# Designing a minibinder against a GPP34 family phosphoprotein

The target is a GPP34 family phosphoprotein from Hyphomonadaceae, or possibly one domain of it.

Target sequence: MSISLTLPQSLLLLSLKDESGRPQASFYKPAIAGAGISELLLRGSLQLTDDKKPKLVAASKSTSQGPFLDLILTQISADKKQRDMQSWTTKLASHKSLVPVLAEELRKLGAVTKQTSKLFGLFTLTSWPEASPKLESNLKVQLKEAIAGTGEVEDRLSVIIALAKSADVLRHNFDRGFLKSNAQRIKAIADGELLATGATEAAIKAAKAAITATIVVAAVAPTVT

Starting binder: MTPEQRAYLAFAAQEYADNPGISDALREIEKSPDLSESAYEFVVSIMEGDVKEAESINIDDLSPKDQKLIKKLIKALKAAQ

Structure prediction before any mutation:
């Protein structure tokens, strides 16, 4: 079975509570940023330079790839200096349009609705509660089959599992016992060891490293005083 | 707070870099050494639009320090409306 969602759409869908649309994983923003960069690398819209520490550079594209991917590509194209995967993941993870632009794509696909509500009757808040479970349920079935199975895993599912594991998203989507029983296979998938074609190995490793490094930087940042 | 919680608040503050009121309020919360779990959950709930969860948390039960931090954020969010 193939997935019909982009990598960042898949990651956001897995990160939201179905009823409220509230994120369940603290690091979902680095995950969807890394997923967007990975998608653009797979499409050839971004490339990595040939350096010991590669930088992300935009390749020419004449066709819109949707609001979320275009947002990322525009940010990278406008930058005066070249930055590595980690730096872009960190910068994009904090971009205020990152979640709303991507959530609007899910709304147009019928996965979520846009809800405005008033806190204490005073000011308006926006959330993205589930409208239809179809896309998320289909995605979860494919992920569960890949995790519980044997042999190679389709490359795009491998990327989703790697990013979801790095951002601690898996535990909100699957039973703890299931994840524990399959921990070694999940690690092998996330490390790119079971790729069906191998075409995405570099993208997986780069995105996983970027997400992990972004989390580590935030965790060790000086916040004391 | 855990490193994960501080990372969330840091990303949220950076998201609002073009609104100093909101960004400053979030940075103050991020820098608090002893923010309670309930105060953190309230902040996440309002930043992510979970009104039901936010209203389930009684702000008056929080420490005076946490209440001050939260009221500053609420004031900044309301002003941006």
């Amino acid at each position: 079975m193939s997935i019909s969602l982009t990598l960042p759409q898949s990651l956001l869908l897995l990160s939201l509570k179905d009823e409220s649309g509230r994120p369940q994983a603290s690091f979902y923003k680095p995950a969807i940023a890394g997923a967007g960069i990975s998608e653009l690398l797979l499409r050839g819209s971004l490339q990595l330079t040939d350096d010991k520490k590669p930088k992300l550079v935009a390749a020419s594209k004449s066709t819109s790839q949707g609001p979320f991917l275009d947002l990322i590509l525009t940010q990278i194209s406008a930058d005066k200096k070249q930055r590595d995967m980690q730096s872009w993941t960190t910068k994009l993870a904090s971009h205020k349009s990152l979640v709303p632009v991507l959530a609007e794509e899910l709304r147009k696909l019928g996965a979520v609705t846009k809800q405005t509500s008033k806190l204490f009757g005073l000011f308006t808040l926006t959330s993205w509660p589930e409208a239809s479970p179809k896309l998320e349920s289909n995605l979860k079935v494919q992920l569960k089959e890949a995790i519980a199975g044997t042999g190679e895993v389709e490359d795009r599912l491998s990327v989703i599992i790697a990013l979801a594991k790095s951002a601690d998203v898996l535990r909100h989507n699957f039973d703890r016992g299931f994840l524990k029983s399959n921990a070694q296979r999940i690690k092998a998938i996330a490390d790119g060891e079971l790729l069906a074609t191998g075409a995405t190995e570099a993208a997986i490793k780069a995105a996983k490293a970027a997400i992990t490094a972004t989390i580590v930087v935030a965790a060790v940042a000086p916040t004391v005083t | 707070m855990t490193p994960e919680q501080r990372a969330y608040l840091a990303f949220a503050a950076q998201e609002y870099a073009d609104n100093p009121g909101i960004s400053d309020a979030l940075r103050e919360i991020e820098k608090s050494p002893d923010l309670s779990e309930s105060a953190y959950e309230f902040v996440v709930s309002i930043m992510e639009g979970d009104v039901k969860e936010a209203e389930s948390i009684n702000i008056d039960d929080l420490s005076p320090k946490d209440q001050k931090l939260i009221k500053k954020l609420i004031k900044a969010l309301k002003a941006a409306q």

Every structure and binding effect here is computed rather than measured.

## The binder's fourth helix and its flanking loops

Glu55, in the binder's fourth helix, lies against the target's Leu119 and Phe120 and hydrogen-bonds to the Phe120 backbone. What's the verdict on Glu55→Asp? Unfavorable: predicted binding is weaker, and the mutant cannot be placed reliably. Aspartate keeps the charge but is one carbon shorter, so reach probably matters.

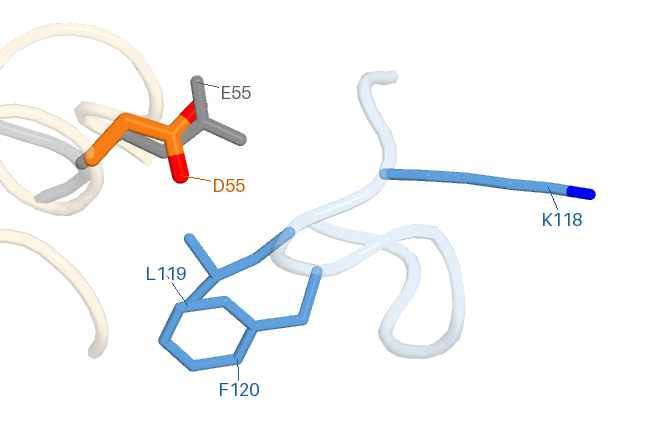
Glu55→Asp beside target Lys118, Leu119 and Phe120, with the old side chain gray, the new one orange and target residues blue. In every panel, a dashed line is a polar contact in that particular model; only those that persist from model to model count as bonds in the text.

The starting design remains the incumbent, our best so far. Its loop residue Gly49 grazes the target's Leu125, Thr126 and Ser127, while Ile59, in another loop, rests on Phe120. Would you agree that Gly49→Tyr/Ile59→Met makes a better binder? The prediction disagrees: it binds far worse, with no dependable pose. Tyrosine may crowd a turn suited to glycine, though methionine could share the blame.

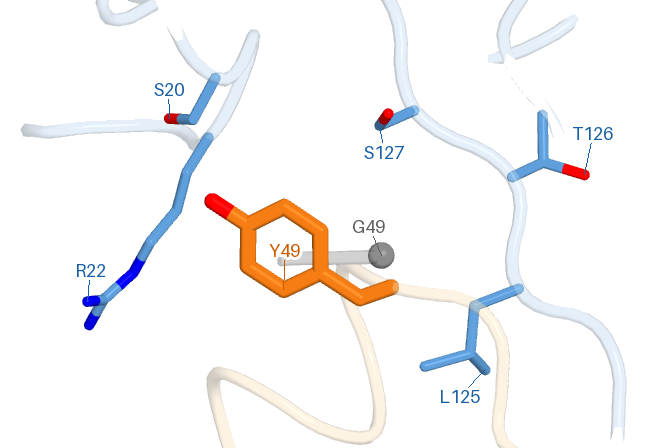
Gly49→Tyr, overlaid on the earlier pose, near target Arg22, Leu125, Thr126 and Ser127.

## The first helix and nearby positions

In the binder's first helix, Glu4 and Ala7 both meet the target's Phe27, and Ala7 also meets Ala218. What consequence does Glu4→Thr/Ala7→Lys have? Modelled binding weakens, and the pose becomes uncertain. A long, charged lysine may fit poorly in alanine's nonpolar spot, but the two replacements cannot be separated.

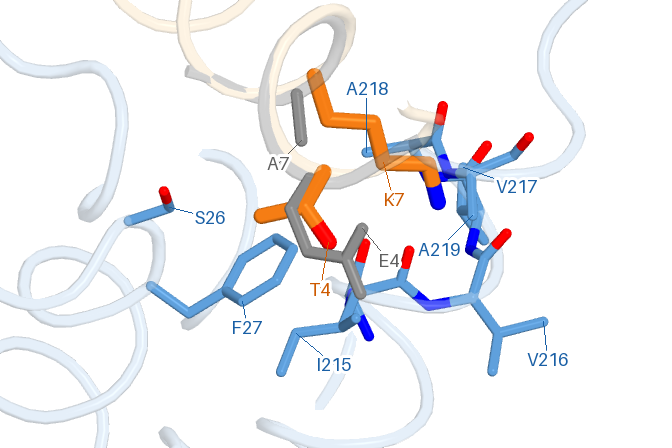
Glu4→Thr/Ala7→Lys, overlaid on the earlier pose, near target Phe27 and Ala218.

Further along that helix, Glu15 forms a salt bridge with the target's Lys29 and touches Ser94 and Lys96. Will the target be held less tightly after Glu15→Trp? Yes, the prediction says, and no trustworthy pose emerges. A site flanked by lysines plausibly suits an acid better than a bulky neutral ring.

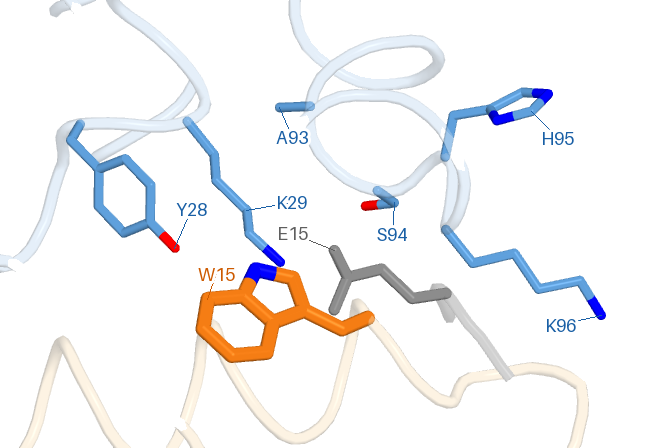
Glu15→Trp among target Lys29, Ser94 and Lys96.

In the following loop, the binder's Asp18 makes a salt bridge with target Lys96. Does Asp18→Ser raise binding? It doesn't; it lowers predicted binding and leaves the placement unsettled. Serine is polar but uncharged, which suggests that the charge itself is useful.

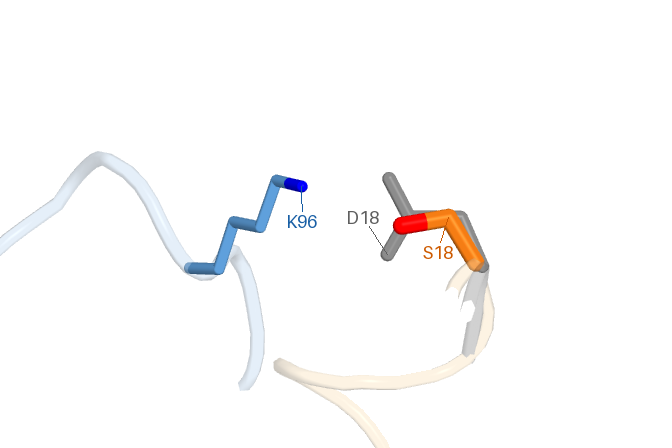
Asp18→Ser, overlaid on the earlier pose, beside target Lys96.

Pro3, at the start of the first helix, skims the target's Ala219, and the binder's loop residue Asp50 lies against target Arg22. How should we judge Pro3→Met/Asp50→Trp? Very unfavorably: computed binding is far weaker, without a reliable pose. Removing an acid beside arginine is the likelier cause, though this pair cannot prove it.

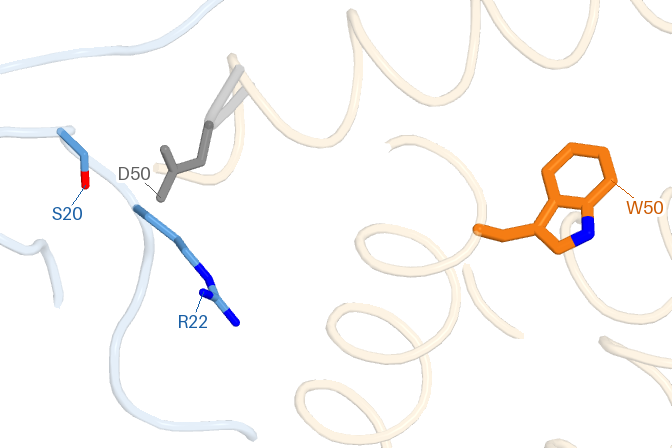
Asp50→Trp, overlaid on the earlier pose, near target Ser20 and Arg22.

Take Pro3 again, with its light touch on target Ala219, along with second-helix Lys31, which brushes target Thr223. Suppose someone claims Pro3→Lys/Lys31→Asp beats the incumbent: do you agree? The prediction does: it binds better and becomes the incumbent. Lys3 only grazes the target's Ala218, and Asp31 has no lasting contact, so the contacts don't explain the gain.

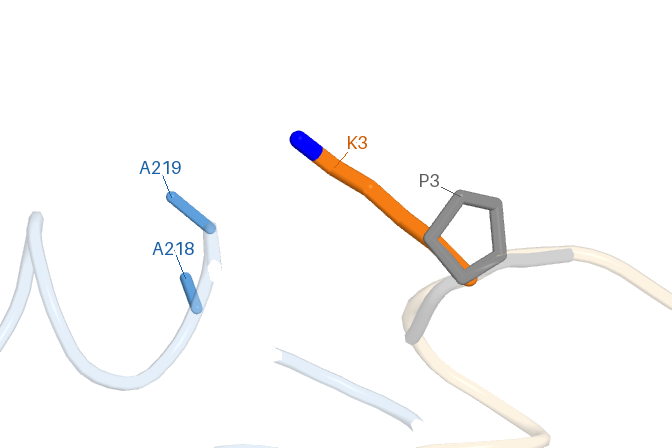
Pro3→Lys near target Ala218 and Ala219.

## The third, fourth and fifth helices

The binder's Ser45, in the third helix, lightly touches target Arg22, and Lys78, in the fifth, leans on target Phe123. What does Ser45→Ala/Lys78→Asn do to binding? It is predicted to weaken, so the incumbent stays. Asn78 still meets Phe123, but Ala45 loses touch with the target, and the binder's Phe11 leaves target Val217. Losing a hydroxyl near arginine may matter, as may asparagine's poor fit in helices.

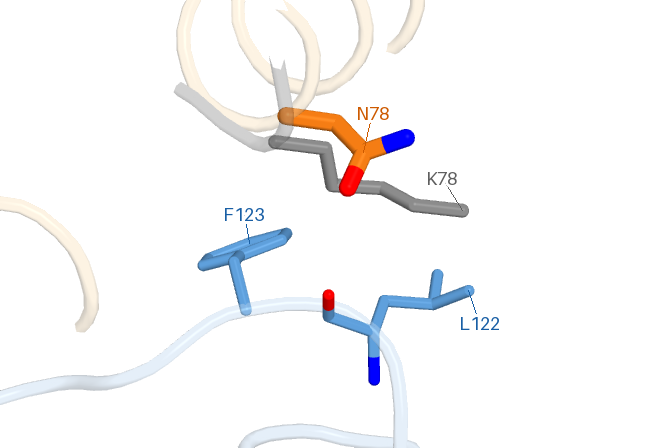
Lys78→Asn beside target Leu122 and Phe123.

Now consider Lys78 alone, still leaning on the target's Phe123. Will the grip be looser after Lys78→Ala? No, it is predicted to be about as tight, and the incumbent keeps its lysine. Ala78 hardly reaches Phe123, and Phe11 again leaves target Val217, so neither contact seems essential.

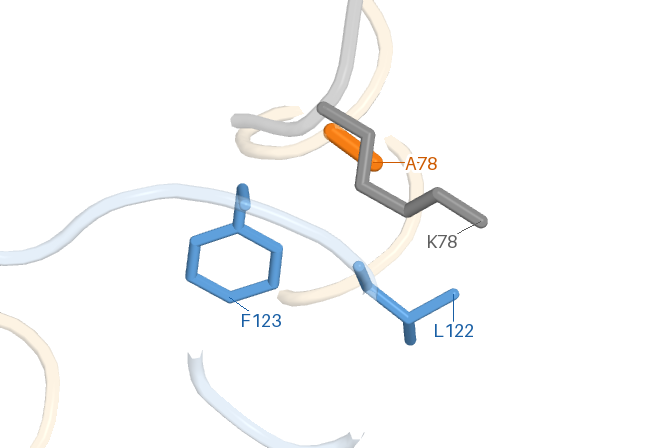
Lys78→Ala beside target Leu122 and Phe123.

The binder's Asp18 pairs with target Lys96, and third-helix Val44 sits against target Arg22. Can Asp18→Pro/Val44→Thr raise binding? It doesn't; predicted binding falls sharply, and no convincing pose remains. Proline gives up the charge, as serine did, and constrains the loop. Threonine's added polarity may also cost something.

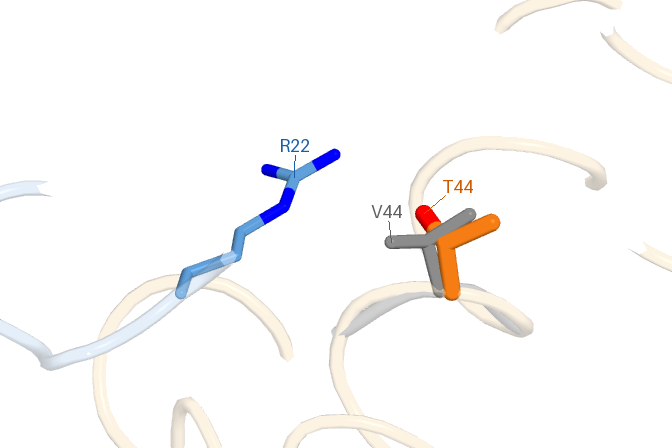
Val44→Thr, overlaid on the earlier pose, beside target Arg22.

Val44 rests on the target's Arg22, while Val51, in the binder's fourth helix, contacts target Ser117, Leu119 and Leu125. What's the verdict on Val44→Trp/Val51→Ala? Favorable: modelled binding is stronger, and this mutant becomes the incumbent. Trp44 spans the target's Arg22 and Pro23, while Ala51 keeps only Leu125. The binder's Ser45 gains a hydrogen bond and Asp50 a salt bridge, both to Arg22, although Phe11 leaves target Val217. A broad ring suits arginine and proline, and a smaller residue at 51 may let the binder settle closer, but neither replacement earns the credit alone.

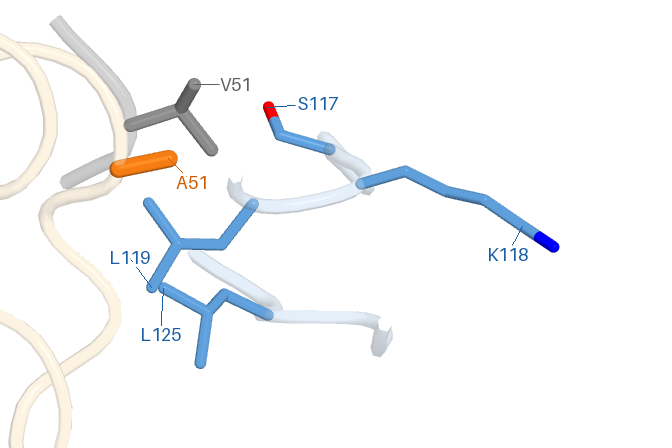
Val51→Ala near target Ser117, Leu119 and Leu125.

Third-helix Glu48 touches the target's Pro23, hydrogen-bonds to Tyr28 and forms a salt bridge with Lys29. Fourth-helix Ala54 sits on target Leu119. Is it fair to call Glu48→Asp/Ala54→Asn an improvement? No; it is predicted to bind far worse, and its pose is uncertain. Aspartate may fall short of glutamate's partners, and asparagine would put a polar group against leucine.

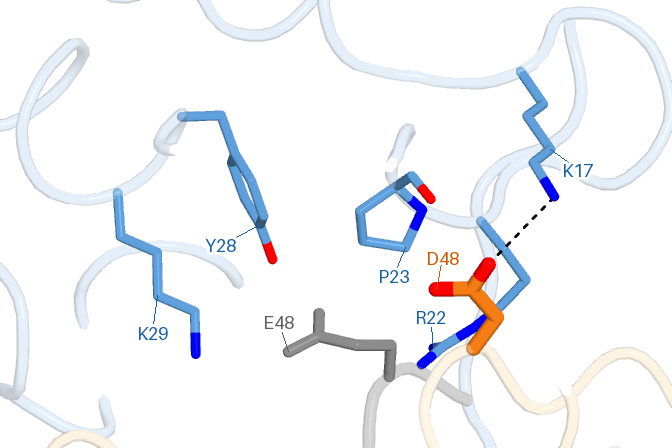
Glu48→Asp near target Pro23, Tyr28 and Lys29.

In the present incumbent, Lys78 only brushes the target's Leu122 and Phe123. What consequence does Lys78→Ala have in this setting? Computed binding becomes stronger, and the replacement is kept. Ala78 brushes the same residues, while the binder's Ile74 gains contact with target Phe120 and Gln81 loses target Thr124. The fifth helix may seat itself a little differently. Notice that a replacement that looked neutral earlier can help once other positions have changed.

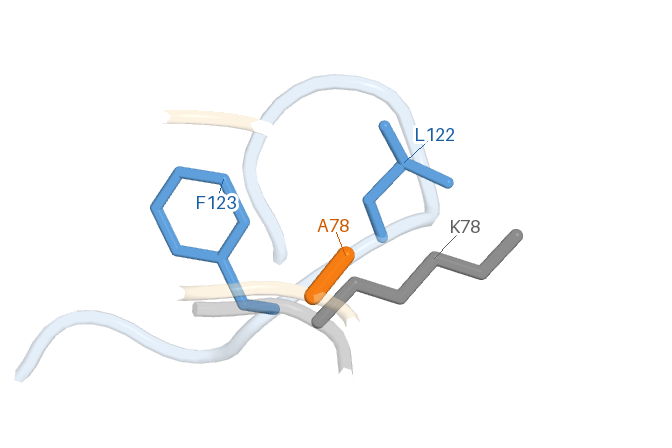
Lys78→Ala near target Leu122 and Phe123.

## Around the target's Arg22 and the binder's two ends

Glu41, in the binder's third helix, forms a salt bridge with target Arg22. Will binding be less tight after Glu41→Tyr? Yes, far less tight by prediction. Tyr41 scarcely touches Arg22, the binder's Ser45 loses its hydrogen bond to that arginine, and Ala51 comes off target Leu125. The acid probably helps hold the surrounding contacts in place.

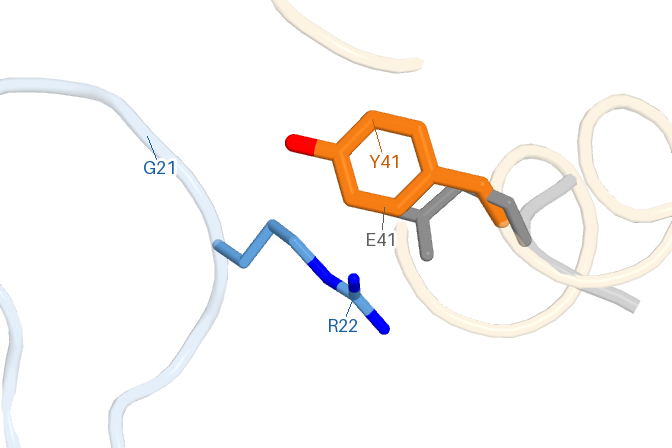
Glu41→Tyr beside target Gly21 and Arg22.

The binder's Glu48 engages target Pro23, Tyr28 and Lys29, and fourth-helix Glu53 just reaches target Arg22. Does Glu48→Leu/Glu53→Arg raise binding? It doesn't; the modelled binding drops. Leu48 keeps Pro23 but forfeits the hydrogen bond and salt bridge, while Arg53 puts positive charge near Arg22. The binder's Trp44 loses Pro23, and Ser45 loses its bond to Arg22. New contacts, from Phe11 to target Phe27 and from Ala78 to target Leu122, apparently cannot compensate.

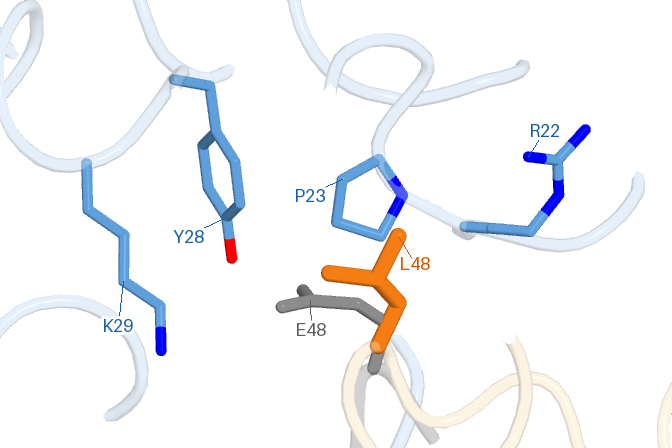
Glu48→Leu near target Arg22, Pro23, Tyr28 and Lys29.

The binder's Glu4 now only skims target Phe27, and third-helix Tyr40 skims target Ser26. How does Glu4→Val/Tyr40→His fare? Very unfavorably: binding is predicted to be much weaker. Val4 settles against Phe27 and the binder's Phe11 gains target Ala218, while His40 makes no steady contact. These shifts don't account for so large a loss.

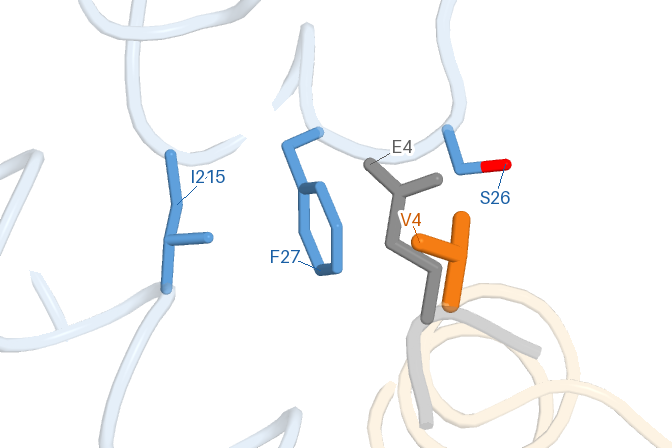
Glu4→Val near target Ser26, Phe27 and Ile215.

Asp18 still forms its salt bridge with target Lys96, and Gln81, at the binder's tail, rests on target Phe123. Would you agree that Asp18→Tyr/Gln81→Val outdoes the incumbent? The prediction disagrees: it binds far worse and cannot be placed with confidence. Every mutant lacking Asp18 has lost ground, which points to the missing charge, although valine may contribute.

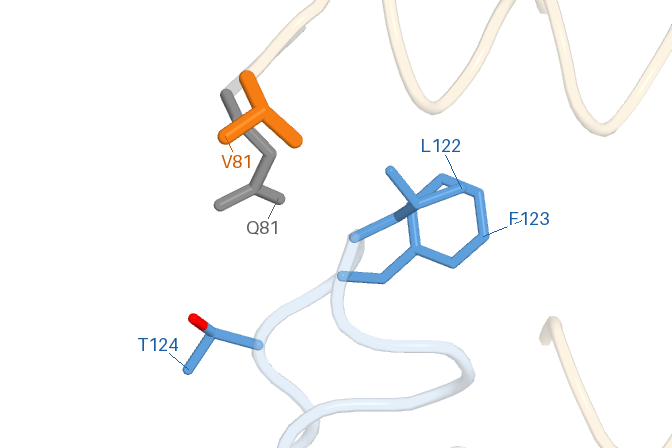
Gln81→Val near target Leu122, Phe123 and Thr124.

## What this target wants from a binder

The best design carries Pro3→Lys/Lys31→Asp/Val44→Trp/Val51→Ala/Lys78→Ala. It is predicted to bind far better than the start, with a confidently modelled interface.

Final binder: MTKEQRAYLAFAAQEYADNPGISDALREIEDSPDLSESAYEFVWSIMEGDAKEAESINIDDLSPKDQKLIKKLIKALAAAQ

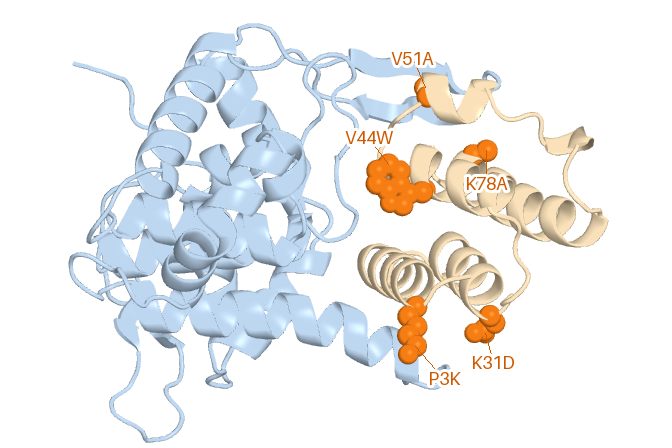
The whole final complex, with the target pale blue, the binder pale orange and side chains that differ from the start as orange spheres.

The predictions favor acids facing the target's basic residues: Glu15 and Glu48 at Lys29, Asp18 at Lys96, and Glu41 and Asp50 at Arg22. Single replacements support this at binder positions 15, 18 and 41, while the evidence at 48 and 50 comes from pairs. Around the target's Arg22, they also favor serine at 45 and a broad tryptophan at 44, tested together with a small alanine at 51. In the final model, Trp44 also hydrogen-bonds to target Ser26.

Nonpolar side chains carry much of the remaining modelled interface, though most were not tested individually. The binder's Phe42, Ile46, Ala54, Ile59, Ile74 and Leu77 cover the target's Leu119, Phe120 and Phe123, while Ala7 meets target Ala218 and Phe11 meets target Ala93 and Thr214. Alanine is favored at binder position 78 once Trp44 and Ala51 are present.

The predictions argue against neutralizing those acids or shortening Glu55. With less certainty, they also discourage shortening Glu48, adding bulk at Gly49 or Ala7, and placing positive charge beside the target's Arg22.